Side-chain changes in a minibinder against Chelativorans phosphoglycerate kinase

Target sequence, from Chelativorans phosphoglycerate kinase and possibly a single domain of it: MKHAQPAPADIAGLTVLVRAVLDCSNKDGLAGLLSGLADCNARVVVMSAIGAPGGEFNPTLSLKRFVSPLAQATGKSVHFVPDCVGAVAEIGVGMAPFGDLVLLENLAFHKGETSGDRTFAIRLSVLGDIYLDATEDMLDDVSASVSVLPSLMPGLAGVPVSRQPQKEV

Starting minibinder, 77 residues: SLAERREKIKALLERFLERYREFREKHPGYDFREVDRKKERLEDLLKKDLAKASEEEWEELREAFLEMALAIAEALQ

Predicted starting complex, target first:
Amino acid sequence: MKHAQPAPADIAGLTVLVRAVLDCSNKDGLAGLLSGLADCNARVVVMSAIGAPGGEFNPTLSLKRFVSPLAQATGKSVHFVPDCVGAVAEIGVGMAPFGDLVLLENLAFHKGETSGDRTFAIRLSVLGDIYLDATEDMLDDVSASVSVLPSLMPGLAGVPVSRQPQKEV
Amino acid sequence: SLAERREKIKALLERFLERYREFREKHPGYDFREVDRKKERLEDLLKKDLAKASEEEWEELREAFLEMALAIAEALQ
């Protein structure tokens, strides 16, 4: 996969898949990044993995609880989709307005995320047009969404990751 | 086009409903009453011509779908 990325002004009407870390202390930088993408009239799909649920649904690890804080921090509507792949995800993303955020359910509820499974990454890739890794320097991660998905999609050029380089938390 | 995108979504919604009916039949031990209520609303909204639906009608359909999807997730817990 090439490193070349489209310019930010070219994302209007596109769906941007953003791999983010939601369970860290520095959410202001992420909020600025997400709201900036939405201001360009992109549909912004936020993907995250929390905990170690072993590829199974665990209600205590559901990302639904991040809907309110993410909406408050970004000033955008956030639409929760209760899966991250398959028909539920494809319909949920496809129906969301451009300029809004979509928050997918915990990627780790699928074993393919933790195992770095290429088929799982392909299933994520069909949800959007462009990939943005907003996890740089925060995770030593071999997951499908971080290590495989970037090779399957165009990346987004010129959008700064709002966090300074640091070791994992 | 908008009409083409909406027709694709309609086909996905119809497939989603078919898969739910199959799942429901195979798993009689779950309580589907809340899901069935949400499904009924979604099906009613799907009777409209989606290619010509207003933005408000489209949003109502989206909300009905997401409510059903969430109800399924909750019923399986």

The site is largely nonpolar. A target helix presents Val88, Ile91, Gly94 and Met95, next to His79 on a strand and Pro82 on the following loop. From the binder's first helix, Ile9, Leu12, Leu13 and Phe16 lie against this target helix, as do Trp58, Leu61 and Phe65 from its third. Binder Arg62 hydrogen-bonds to target His79, while binder Ala69, Leu70 and Gln77 reach target Pro82, Lys64 and Phe57, respectively.

Every structure and binding outcome described here is a computational prediction, not a measurement. Each trial alters the incumbent, the best design so far, and is judged against it.

1. With p.Ala53Met + p.Ala73Arg, predicted binding is improved. Binder position 53 lies in a loop and makes no lasting target contact as either residue. On the third helix, Ala73 only grazes target Pro82, whereas arginine reaches Phe57 and forms a salt bridge with Glu105. Its long aliphatic stem and charged tip suit an aromatic ring near a carboxylate, although the paired changes cannot be credited separately. Both are carried forward.

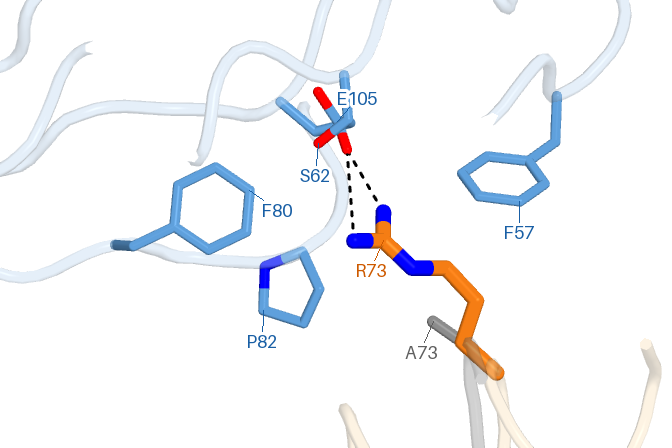
The p.Ala73Arg change, with the old side chain in gray, the new in orange, and target residues including Phe57, Pro82 and Glu105 in blue. The close-ups each come from a single predicted structure, whose polar contacts are dashed; the discussion ignores those that don't recur across predictions.

2. The pair p.Ile9Ser + p.Leu66Phe leaves predicted binding essentially unchanged. Serine gives up most of the contact that binder Ile9 has with target Gly94 and Met95. Phenylalanine keeps the contact of Leu66 with target Val81 and adds Pro82, Val88 and Gly92. The binder also shifts, losing its salt bridge to Glu105. Gains and losses may cancel, and the incumbent stays.

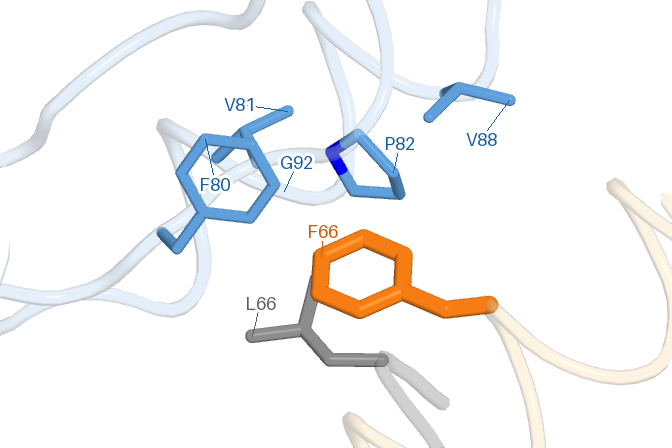
The p.Leu66Phe change beside target Val81, Pro82, Val88 and Gly92.

3. After p.Phe65Trp, predicted binding is about the same. On the binder's third helix, either ring rests against target Val88 and Ile91, and the larger indole also reaches Gly92. The site appears to have room for the extra bulk without rewarding it. Phe65 is retained.

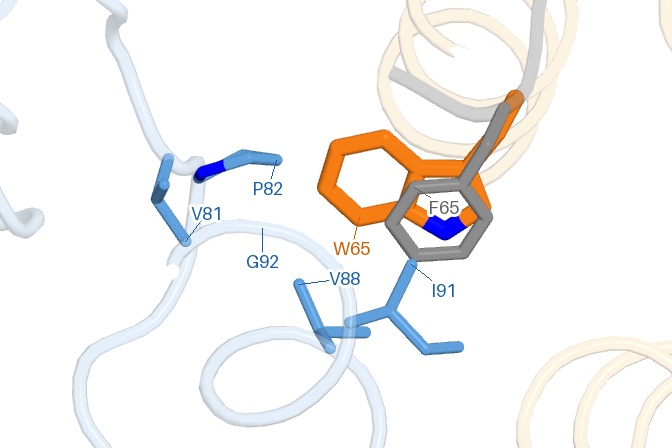
The p.Phe65Trp change with target Val88, Ile91 and Gly92.

4. The change p.Leu61Tyr reduces predicted binding. Both side chains meet target Met95 from the third helix, and binder Phe65 now touches that methionine too, so the contacts do not explain the loss. A rigid, hydroxyl-bearing ring may fit here less comfortably than leucine, which is kept.

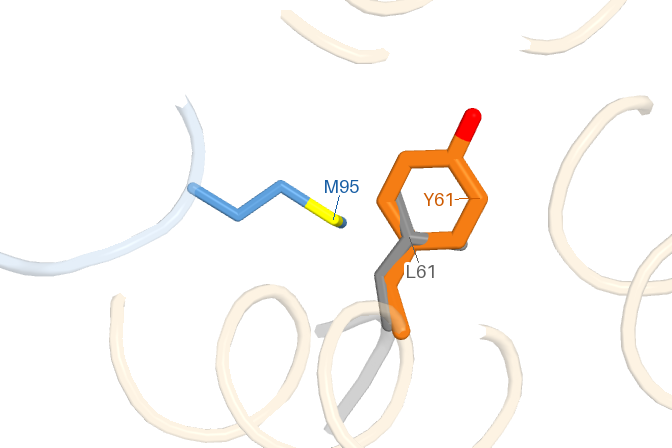
The p.Leu61Tyr change next to target Met95.

5. With p.Arg73Val, predicted binding is effectively unchanged. Valine still touches target Phe57 but cannot form the salt bridge with Glu105. The charge pair therefore seems dispensable, and any benefit from position 73 in trial 1 may come from nonpolar contact with Phe57. The incumbent keeps Arg73.

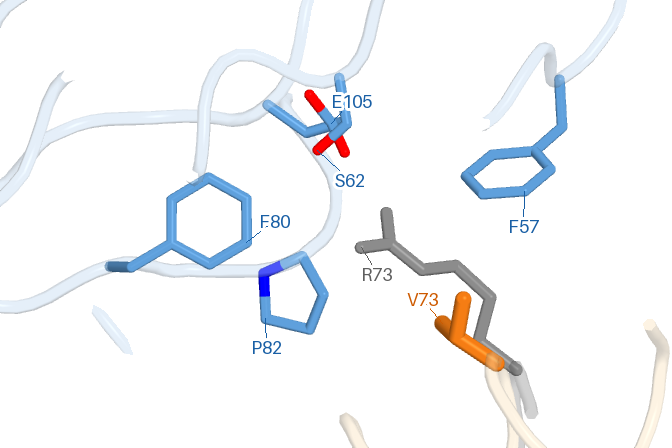
The p.Arg73Val change with target Phe57, Pro82 and Glu105.

6. Combining p.Leu13Phe + p.Leu70Lys greatly reduces predicted binding. On the first helix, Phe13 keeps leucine's contact with target Ile91 and adds Met95. On the third, Leu70 had lain against target Lys64, and its replacement brings a positive charge close to that lysine. The salt bridge from binder Arg73 also disappears. Repulsion is a plausible cause, but neither change is tested alone, and both are discarded.

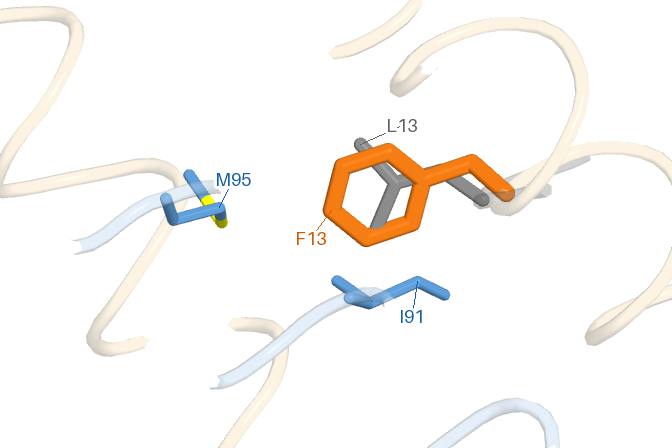
The p.Leu13Phe change beside target Ile91 and Met95.

7. Under p.Leu13Arg + p.Phe65Tyr, predicted binding is sharply reduced. In the incumbent, Leu13 and Phe65 both cover target Ile91, and Phe65 also meets Val88. The variant cannot be placed reliably on the target, so its contacts are unknown. Burying a charge and a hydroxyl in this nonpolar patch would probably be costly, though their shares cannot be separated. The incumbent stands.

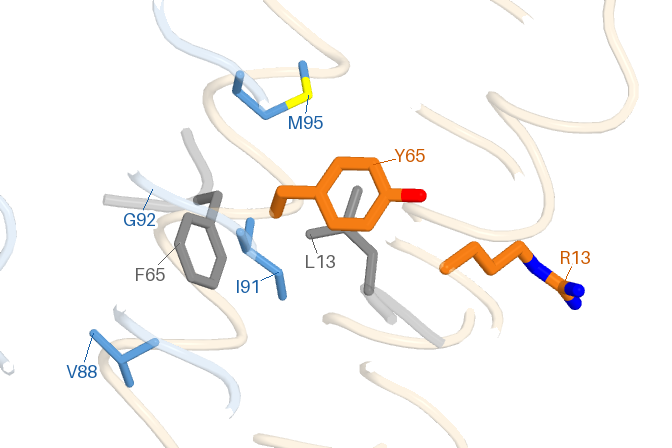
The p.Leu13Arg + p.Phe65Tyr changes with target Val88, Ile91, Gly92 and Met95.

8. The changes p.Phe16Gly + p.Leu66Asn bring a large reduction in predicted binding. Glycine removes the binder ring that lay against target Val88 and may also loosen the first helix. Polar Asn66 merely brushes target Phe80, Val81 and Pro82, where leucine sat firmly against Val81. The combined loss of nonpolar contact is the likely cause, and neither change is kept.

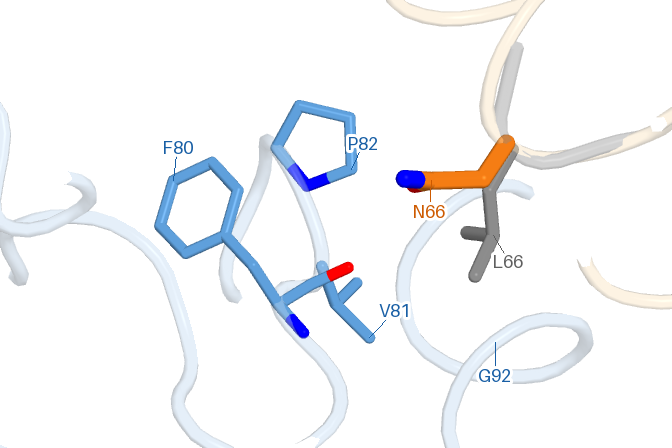
The p.Leu66Asn change near target Phe80, Val81 and Pro82.

9. The change p.Leu12Gln improves predicted binding. This first-helix position touches target Ile91 both before and after, so the contacts offer no explanation. Glutamine can supply nonpolar contact through its methylene groups while leaving its amide in water, but whether that matters here is uncertain. Gln12 joins the incumbent.

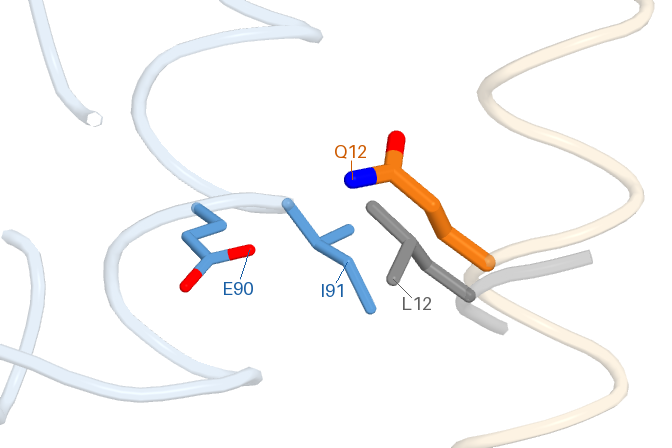
The p.Leu12Gln change beside target Glu90 and Ile91.

10. With p.Arg62Phe, predicted binding is improved. Arginine's hydrogen bond to target His79 is lost, but the ring stays against His79 and Met95 and extends to Gly92 and Ala96. Binder Leu13 and Phe65 also gain contact with target Met95, and binder Ala69 with Pro82. The small glycine and alanine plausibly leave a hollow that a flat, nonpolar ring fills better than a flexible, charged chain. Phe62 is carried forward.

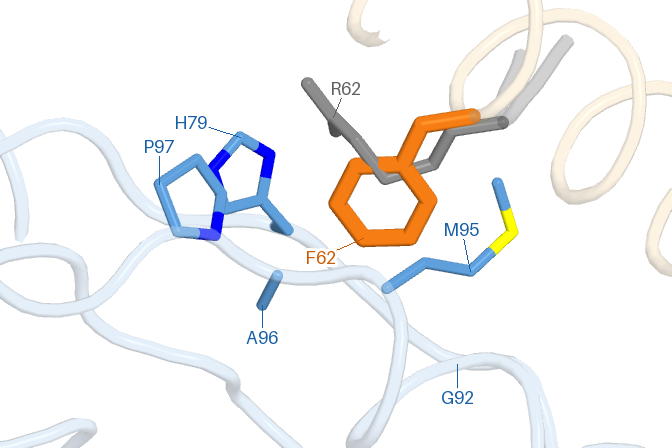
The p.Arg62Phe change among target His79, Gly92, Met95 and Ala96.

11. Following p.Ala69Glu, predicted binding is greatly reduced. The alanine, on the third helix, fits against target Pro82 and Val88, while glutamate retains only Val88. The binder moves, separating its Leu13 from Met95, its Phe16 from Ile91 and its Phe62 from His79, and bringing its Arg5 near target Arg43. A larger, charged group apparently cannot enter this close nonpolar contact without disturbing the wider interface. Ala69 remains.

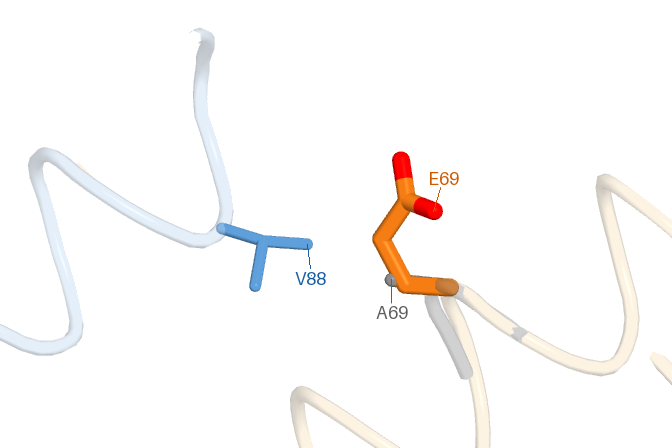
The p.Ala69Glu change beside target Val88, with the old binder superimposed on the new pose.

12. Together, p.Phe62Tyr + p.Phe65Trp reduce predicted binding. Tyr62 gains a hydrogen bond to the backbone of target Phe80 but loses Ala96, and Trp65 exchanges target Met95 for Gly92. Neighboring contacts rearrange, with binder Leu66 moving from target Val81 to Pro82. Tryptophan was tolerated in trial 3, but with arginine at position 62, so the cause could be either the tyrosine or crowding between the enlarged rings. The incumbent is retained.

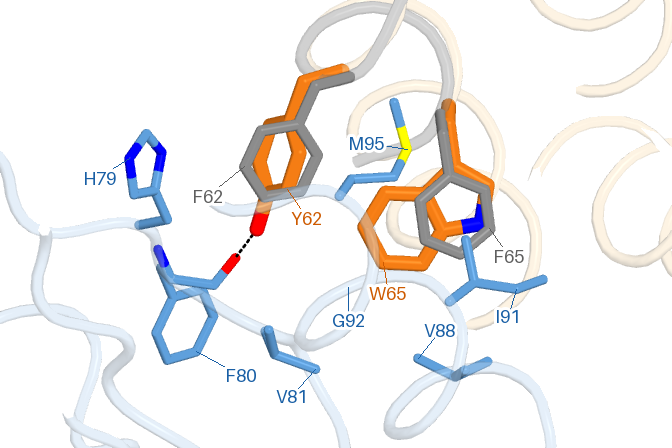
The p.Phe62Tyr + p.Phe65Trp changes with target His79, Phe80, Val88, Ile91, Gly92 and Met95.

13. For p.Trp58Leu + p.Glu59Asp, predicted binding is strongly reduced. Binder Trp58 both covers target Met95 and hydrogen-bonds to its backbone. Leucine has no side-chain donor and scarcely reaches that residue. Asp59 no longer sits close to the like charge of target Asp100 and skims Pro97, but binder Arg5 approaches target Arg43. Loss of the indole is the likelier cause, though it is not isolated. Neither change is adopted.

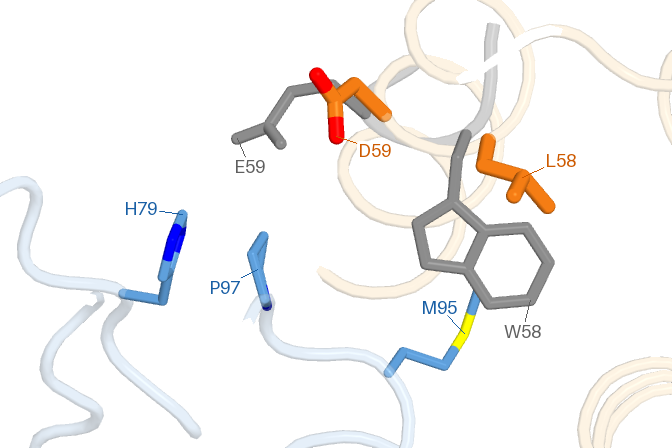
The p.Trp58Leu + p.Glu59Asp changes near target His79, Met95 and Pro97.

14. The pair p.Gln12Arg + p.Phe65Val leaves predicted binding much reduced. Arg12 keeps the contact with target Ile91 and adds a salt bridge to Glu90. Val65, however, loses target Val88 and only grazes Ile91 and Met95. The short, branched side chain probably leaves a central gap that an added charge pair cannot offset, although arginine may carry its own cost. The incumbent stays.

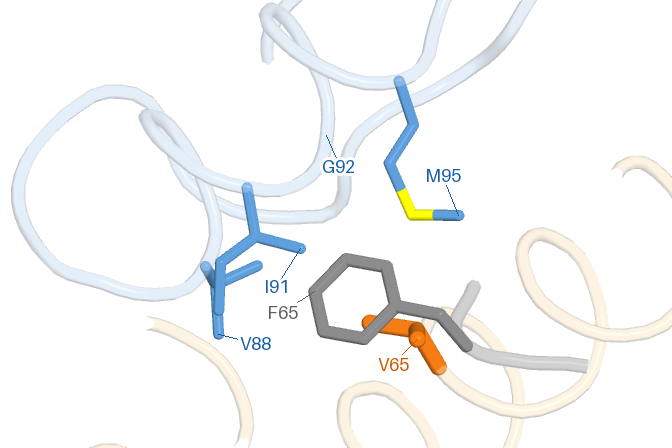
The p.Phe65Val change with target Val88, Ile91 and Met95.

15. With p.Gln12Met, predicted binding is about the same. Methionine lies along target Glu90 as well as Ile91. Elsewhere, binder Leu70 gains contact with target Lys64, while binder Leu13 and Phe65 lose Met95. Since methionine does about as well as glutamine, the gain over leucine in trial 9 may reflect a flexible chain without leucine's branching more than it reflects polarity. Gln12 is kept.

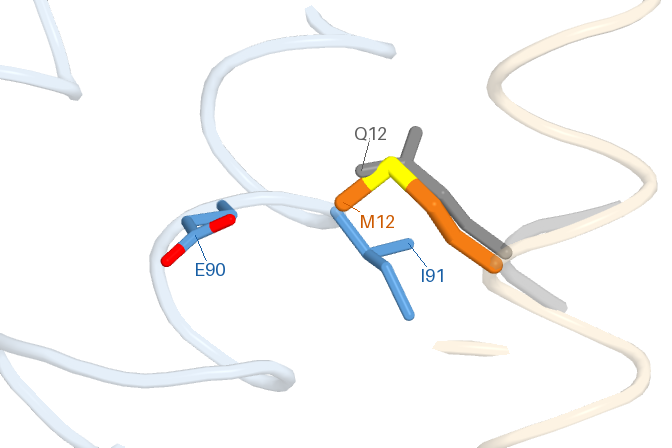
The p.Gln12Met change beside target Glu90 and Ile91.

The best design overall is the incumbent from trial 10, carrying p.Leu12Gln + p.Ala53Met + p.Arg62Phe + p.Ala73Arg. Its predicted binding is greatly improved over the start, and its interface is modelled with confidence.

Final sequence: SLAERREKIKAQLERFLERYREFREKHPGYDFREVDRKKERLEDLLKKDLAKMSEEEWEELFEAFLEMALAIREALQ

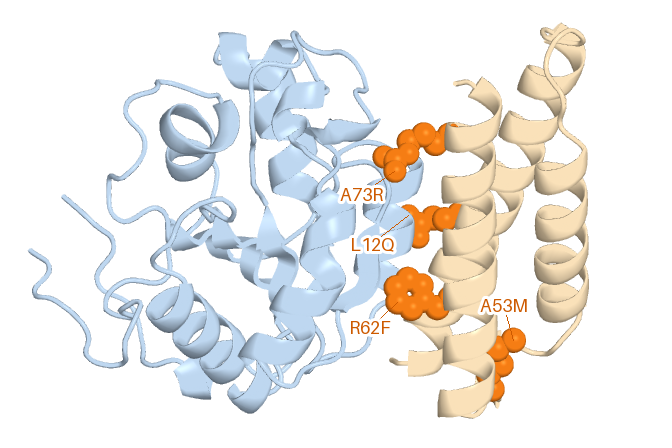
The whole final complex, with the target in pale blue, the binder in pale orange and the side chains that differ from the start as orange spheres.

The predictions favor a binder that closely covers target Val88, Ile91 and Met95 with nonpolar side chains. On the binder's third helix, this means phenylalanine at 62, leucine at 61 and a small residue such as alanine at 69. Paired changes also suggest keeping tryptophan at 58, an aromatic ring at 65, and substantial nonpolar residues at 13, 16 and 66. Position 12 does better with glutamine or methionine than with leucine. Position 73 accepts arginine or valine, both of which reach target Phe57.

The predictions disfavor glutamate at 69 and tyrosine at 61. With less certainty, they also argue against a positive charge at 13 or beside target Lys64, against shrinking the interface's aromatic residues, and against enlarging 62 and 65 together. In these models, well-fitted nonpolar contact appears to count for more than an additional salt bridge or hydrogen bond.